Student: The target is a PknH-like extracellular domain protein from Mycobacteroides, possibly just one domain of it: MQMLPDGMAGASLVECIKVHAPVMRHTYEQAPVHAATRITWNTERGHMQFPAPDLRTTFGVIELDTSDSARSWYRRLAADWRRCEGKTAVIVRANYTLRYDIGPISDAGDLMTTVLMFSGTGSSRPMPVQRALAQVSRYLIDVEIMDFADLKHPAEPGITDKAEAIAQLITDQINAGGDI

The starting design is a 65-residue minibinder: MRIRVHRGRSPLGISYVRTMIDYNPERKEFVRLMDKVAEKVDAYLLKILDPRVERYMKKHGIKRR

Computed backbone of the complex, before any changes:
Amino acid sequence: MQMLPDGMAGASLVECIKVHAPVMRHTYEQAPVHAATRITWNTERGHMQFPAPDLRTTFGVIELDTSDSARSWYRRLAADWRRCEGKTAVIVRANYTLRYDIGPISDAGDLMTTVLMFSGTGSSRPMPVQRALAQVSRYLIDVEIMDFADLKHPAEPGITDKAEAIAQLITDQINAGGDI
Amino acid sequence: MRIRVHRGRSPLGISYVRTMIDYNPERKEFVRLMDKVAEKVDAYLLKILDPRVERYMKKHGIKRR
């Protein structure tokens, strides 16, 4: 767990920072983790020659000791997310301030979603950030995706279609590999 | 316990960072599963991005080789 990023530094509303970013150390450090992965596709400068097609995506898969543990942790995290609906998490750094306005939480029992309205220093235009958390077998799935095309043609608030698609793709692959 | 950090580049030139922690690495099930998962997610992202890159190249007169 030490290799996962620490999301606590400079944060306000500490209880809600686990909603603002995926696969943080403090979110899972007390869980009975057997394995974890975190993958970030960094596109901030990936298409400077072609700026229109930017996506920024992070997902993680966290394997717990049992399916019961994963279900219990999903319910704990869902409760944590619900307490944060309508709130703003602020992260202050030396040269910038980040704001995350937390939208309505949708929970289908084993997949929950929300949209964060993210704004940083110098920008007045908030960026929607799609979040999804899912549980399947002994695994937790934690997704973040930003699509910069959404700034040009803003989706309705609460649209989480890409985060849901990624969470579902991962769920399908775990099920196809069978229970471990 | 095994900890791995791998940095790479997708076909569209998008950089990525992968961190993996496995407390029982000899079983290899987790790393094999995550390789398949990452492949599926990468394919999904390319499916979204490929048409956007193509439209941008056409609009700005950039040719492919």

Where does it sit?

Tutor: Its second strand pairs with the target strand running from H34 to T43. Its helix lies across the target's sheet and beside the target helix carrying I166, L169 and Q173, reaching the loop at F50. All structures and binding effects here are predictions from modelled interfaces, not measurements. Each trial alters the incumbent, the best binder so far.

Student: What does the first trial, Y16L/T19K/Y56K, do?

Tutor: It is predicted to bind better and becomes the incumbent. The pose shifts and the strand pairing slides: binder position 19 trades target R38 for T40 as its backbone partner, and binder S15 trades N42 for E44. Binder R7 gains a salt bridge to target E44. L16 keeps the tyrosine's contact with target W41, while K56 lets go of target F50 and P51. The new register may explain the gain, but no substitution is isolated.

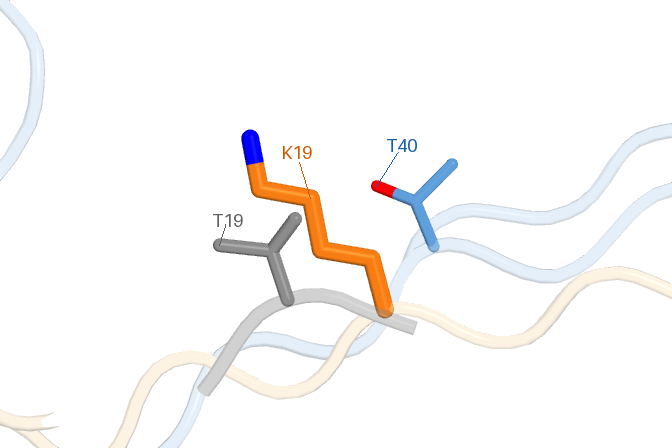
T19K near target T40, with the old binder overlaid on the new pose, the old side chain gray, the new orange and target residues blue. Here and below, any dashes link polar atoms that lie close in one sampled model; the text follows the consensus of the predictions, so the two can differ.

Student: What about K19I/M20T?

Tutor: The predicted effect is neutral, so the incumbent stays. Both strand positions keep their partners: I19 bonds to target T40, and T20 touches target I39 as methionine does. Pairing through the backbone plausibly leaves room for different side chains.

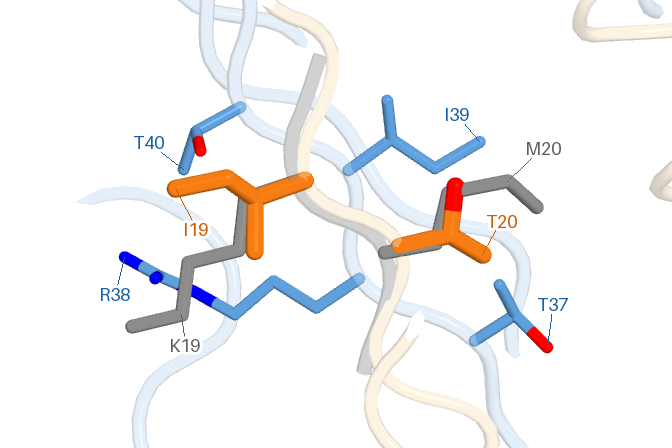
K19I/M20T beside target T37, R38, I39 and T40.

Student: And M20T/K56Y?

Tutor: It comes out level in the prediction and is not kept. T20 again meets target I39. Unlike lysine, Y56 on the binder's helix rests against target F50 and P51, yet restoring this ring contact brings no evident gain.

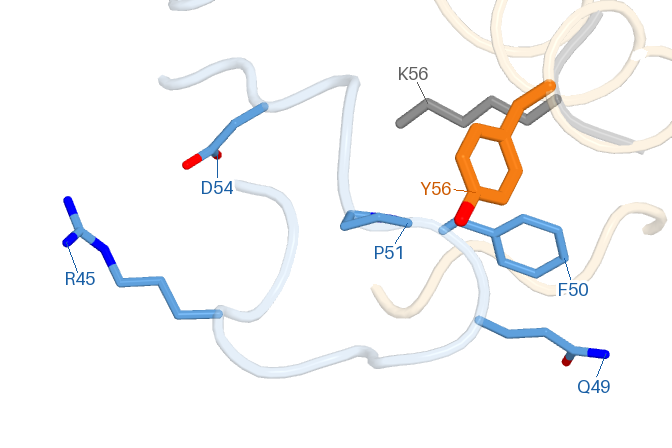
K56Y with target Q49, F50 and P51.

Student: How does F30L/K36P/K56W fare?

Tutor: Affinity is expected to stay about the same, and nothing carries forward. On the binder's helix, L30 loses target T37 and E63 but holds the largely nonpolar patch of A35, A36, V61 and Y139. W56 reaches target Q49, F50 and P51. P36 still touches target Q173; proline usually strains a helix, but no net cost shows.

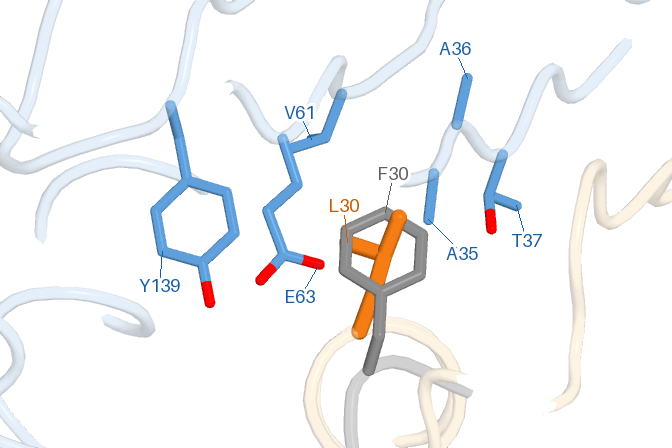
F30L among target A35, A36, V61 and Y139.

Student: Next is L33I/L49Y.

Tutor: The pair is predicted to be harmless, but does not displace the incumbent. In the helix, leucine 33 nestles against target Y139, Q173 and I174, whereas isoleucine only grazes Y139 and I174. Y49 gives up target W41, keeps L55 and adds T43 and A52. Losses and gains may cancel.

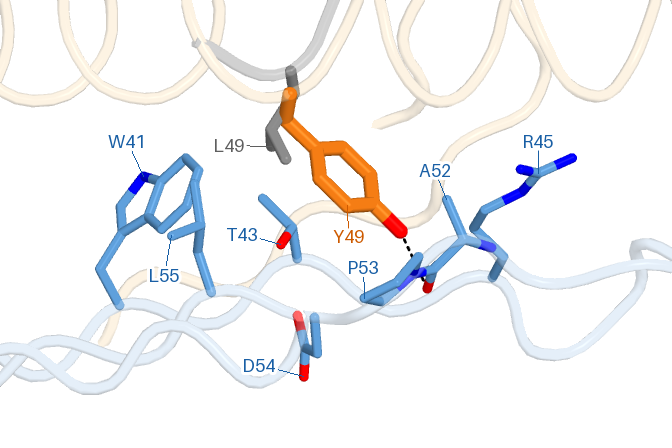
L49Y near target W41, T43, A52 and L55.

Student: What happens with R18Q/R32H/L49I?

Tutor: The predicted effect is negative, so the set is dropped. Q18 retains the strand's contacts with target I39 and W41, and helix position 32 has no lasting partner either way. I49 exchanges target W41 for P53 while keeping L55. Since Y49 also leaves W41 without a net penalty, the contacts do not settle the cause.

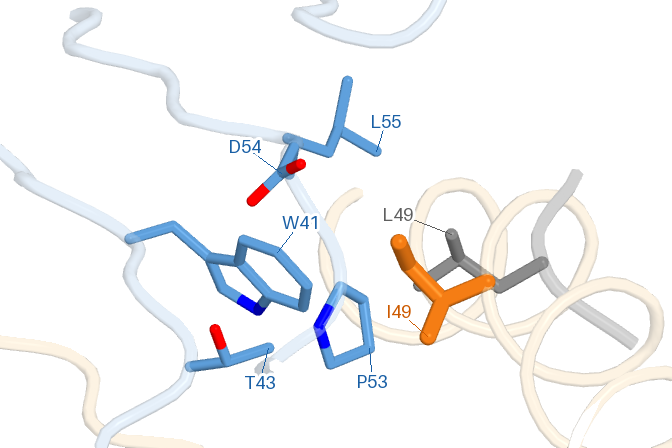
L49I near target W41, P53 and L55.

Student: And R7S/R52Q?

Tutor: It is predicted to bind about as well, leaving the incumbent in place. S7, on the first strand, loses the salt bridge to target E44. In the helix, Q52 replaces a salt bridge to target D147 with a hydrogen bond, touches P53 and A149, and removes a positive charge near K162. Neither bridge appears essential.

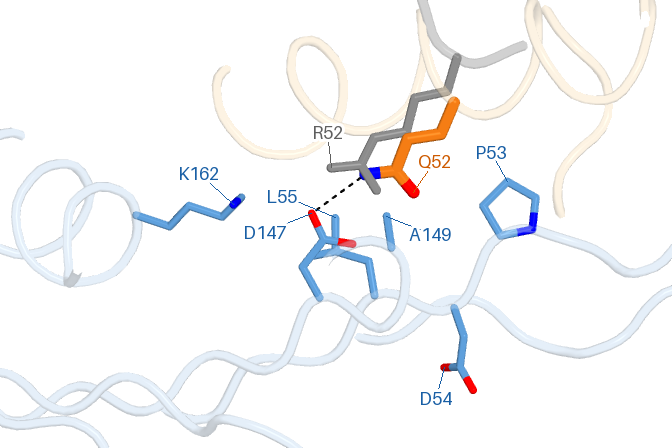
R52Q among target P53, D147, A149 and K162.

Student: What does K19V/Y23W do?

Tutor: The prediction shows no real change, and neither is adopted. V19 preserves the pairing with target T40. In the loop after the strand, W23 loses target L4 but keeps M3 and the backbone bond to A36, so another aromatic ring seems acceptable.

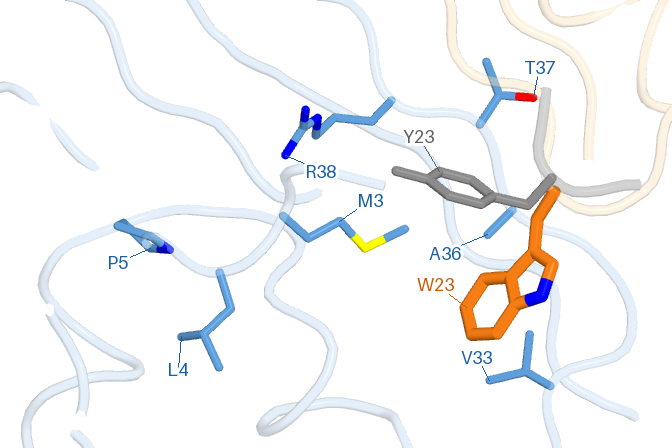
Y23W beside target M3, L4 and A36.

Student: How about R18K/F30R/A38T?

Tutor: This trial comes out behind in the prediction and is discarded. K18 keeps target W41 but loses I39, which T38 only brushes, as alanine does. R30 forms hydrogen bonds to target T37 and the V61 backbone, plus a salt bridge to E63, but abandons A36 and Y139. Those polar bonds may not repay putting a charge on a largely nonpolar patch, though the other substitutions could share the blame.

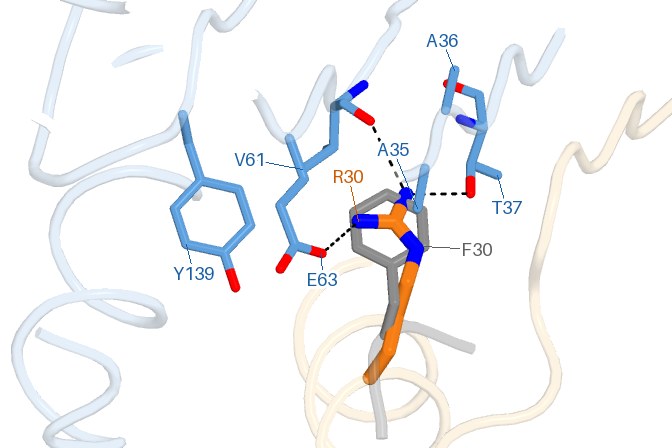
F30R among target T37, V61, E63 and Y139.

Student: And Y23V/M34R/K36R?

Tutor: These are expected to reduce affinity, so the incumbent stands. V23 keeps target L4 and A36 but swaps M3 for M1. In the helix, R34 retains target T37 and loses the methionine's contact with V61, while R36 bonds to the backbone of target Q173. Losing the ring at 23 or the nonpolar chain at 34 could be responsible.

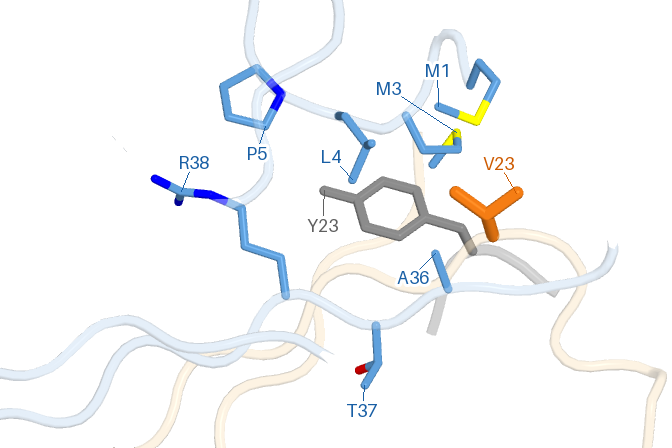
Y23V near target M1, M3, L4 and A36.

Student: What comes of L16Y/K19I?

Tutor: It is predicted to be helpful, and this design becomes the incumbent. The direct partners are unchanged: target W41 for position 16 and T40 for 19. Farther along, binder N24 moves its hydrogen bond from target A36 to H34, and binder R27 settles against H34 and E63. Tyrosine may cover W41 better, and isoleucine favors strands, but K19I is neutral alongside M20T, so the credit stays with the pair.

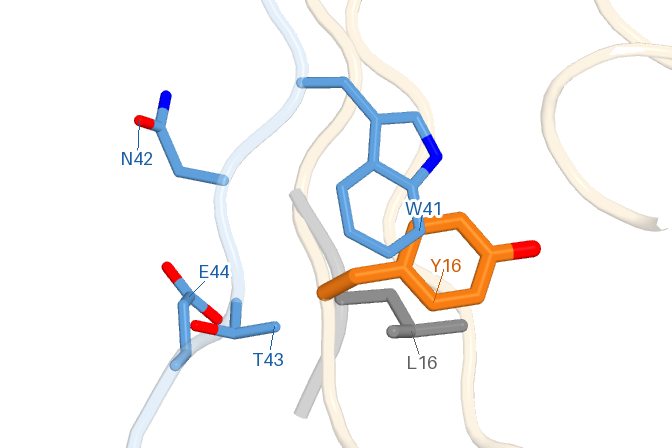
L16Y beside target W41, N42, T43 and E44.

Student: What about L12V/L33R/M34Q?

Tutor: It is predicted to bind far worse and is set aside. The pose shifts, and binder R7 loses target E44. Loop residue V12 gives up only a faint contact with target M48. R33 leaves target Y139, Q173 and I174 for I180, while Q34 still meets T37 and V61. Making both helix positions polar probably disrupts a hydrophobic anchor, although neither is tested alone.

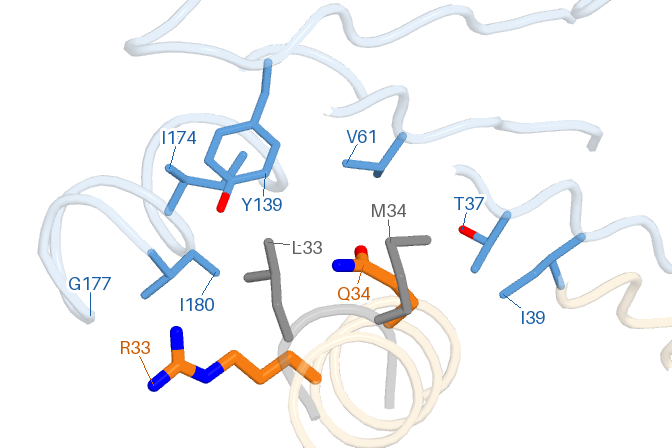
L33R/M34Q with target T37, V61, Y139, I174 and I180.

Student: And R9V/K56Y?

Tutor: The predicted effect is negligible, so neither is retained. V9, on the first strand, loses a glancing contact with target H47. K56 already touches target F50 in this incumbent; tyrosine adds P51, while binder I62 loses F50. Again, a ring at 56 shows no advantage.

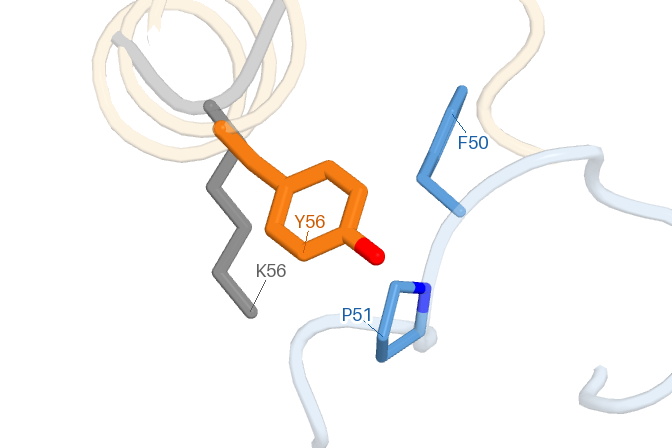
K56Y beside target F50 and P51.

Student: How does Y16W/L49I fare?

Tutor: It ties with the incumbent in the prediction and is not taken up. W16 lies against target W41 as tyrosine does. I49 keeps target W41, P53 and L55 and adds T43, so isoleucine appears tolerable in this setting.

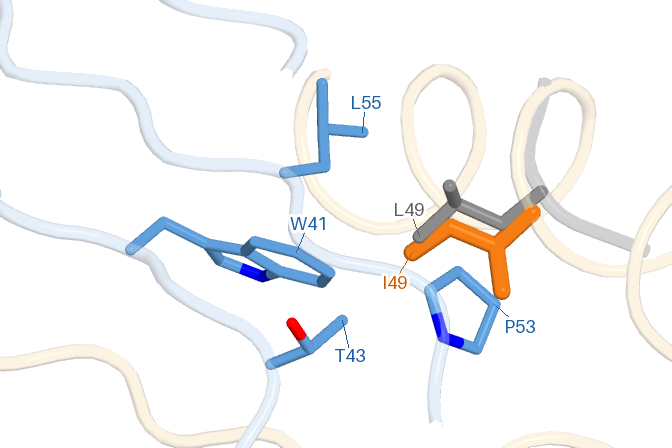
L49I among target W41, T43, P53 and L55.

Student: What does S15E/F30L/Y44F do?

Tutor: It is predicted to be harmless, with no gain, and the incumbent remains. E15 keeps the backbone pairing with target E44 despite their like charges. L30 again holds the nonpolar patch. F44 meets target A165, I166 and L169 just as tyrosine does, suggesting the hydroxyl is dispensable.

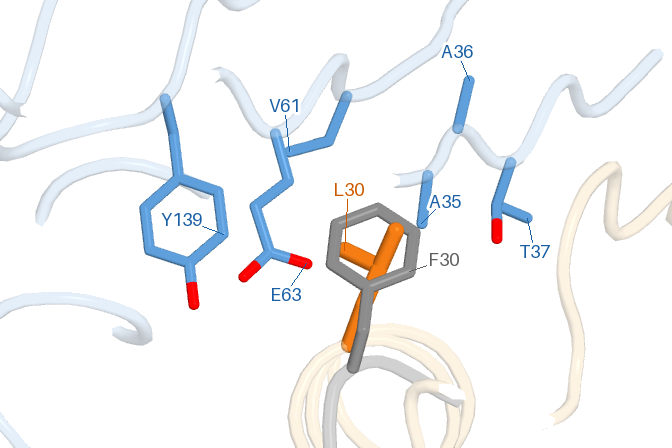
F30L near target A35, A36, V61 and Y139.

Student: Which design is best overall?

Tutor: The one produced by L16Y/K19I: MRIRVHRGRSPLGISYVRIMIDYNPERKEFVRLMDKVAEKVDAYLLKILDPRVERKMKKHGIKRR

Its modelled interface is confident, and it is predicted to bind far better than the start. With Y16 restored, its net substitutions are just T19I/Y56K.

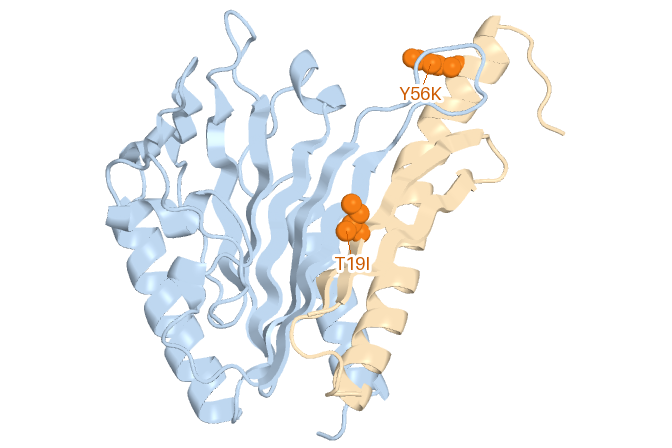
The final complex, with the target pale blue, the binder pale orange and side chains that differ from the start as orange spheres.

Student: So what does this target want from a binder?

Tutor: The predictions favor a strand paired in the shifted register, with binder positions 15, 17, 19, 21 and 23 bonded to the backbone of target E44, N42, T40, R38 and A36. The best design has isoleucine at 19 and aromatic rings at 16 and 23, against target W41 and M3 respectively.

On the binder's helix, they favor phenylalanine or leucine at 30 and nonpolar chains at 33 and 34, covering target V61, Y139 and I174. An aromatic at 44 suits target I166 and L169, and a hydrophobic residue at 49 suits L55. Binder positions 7, 20, 52 and 56 look permissive.

Avoid charged or polar residues at 30, 33 and 34, even when they offer new hydrogen bonds. Every trial placing one there is predicted to bind worse, though always with other substitutions present.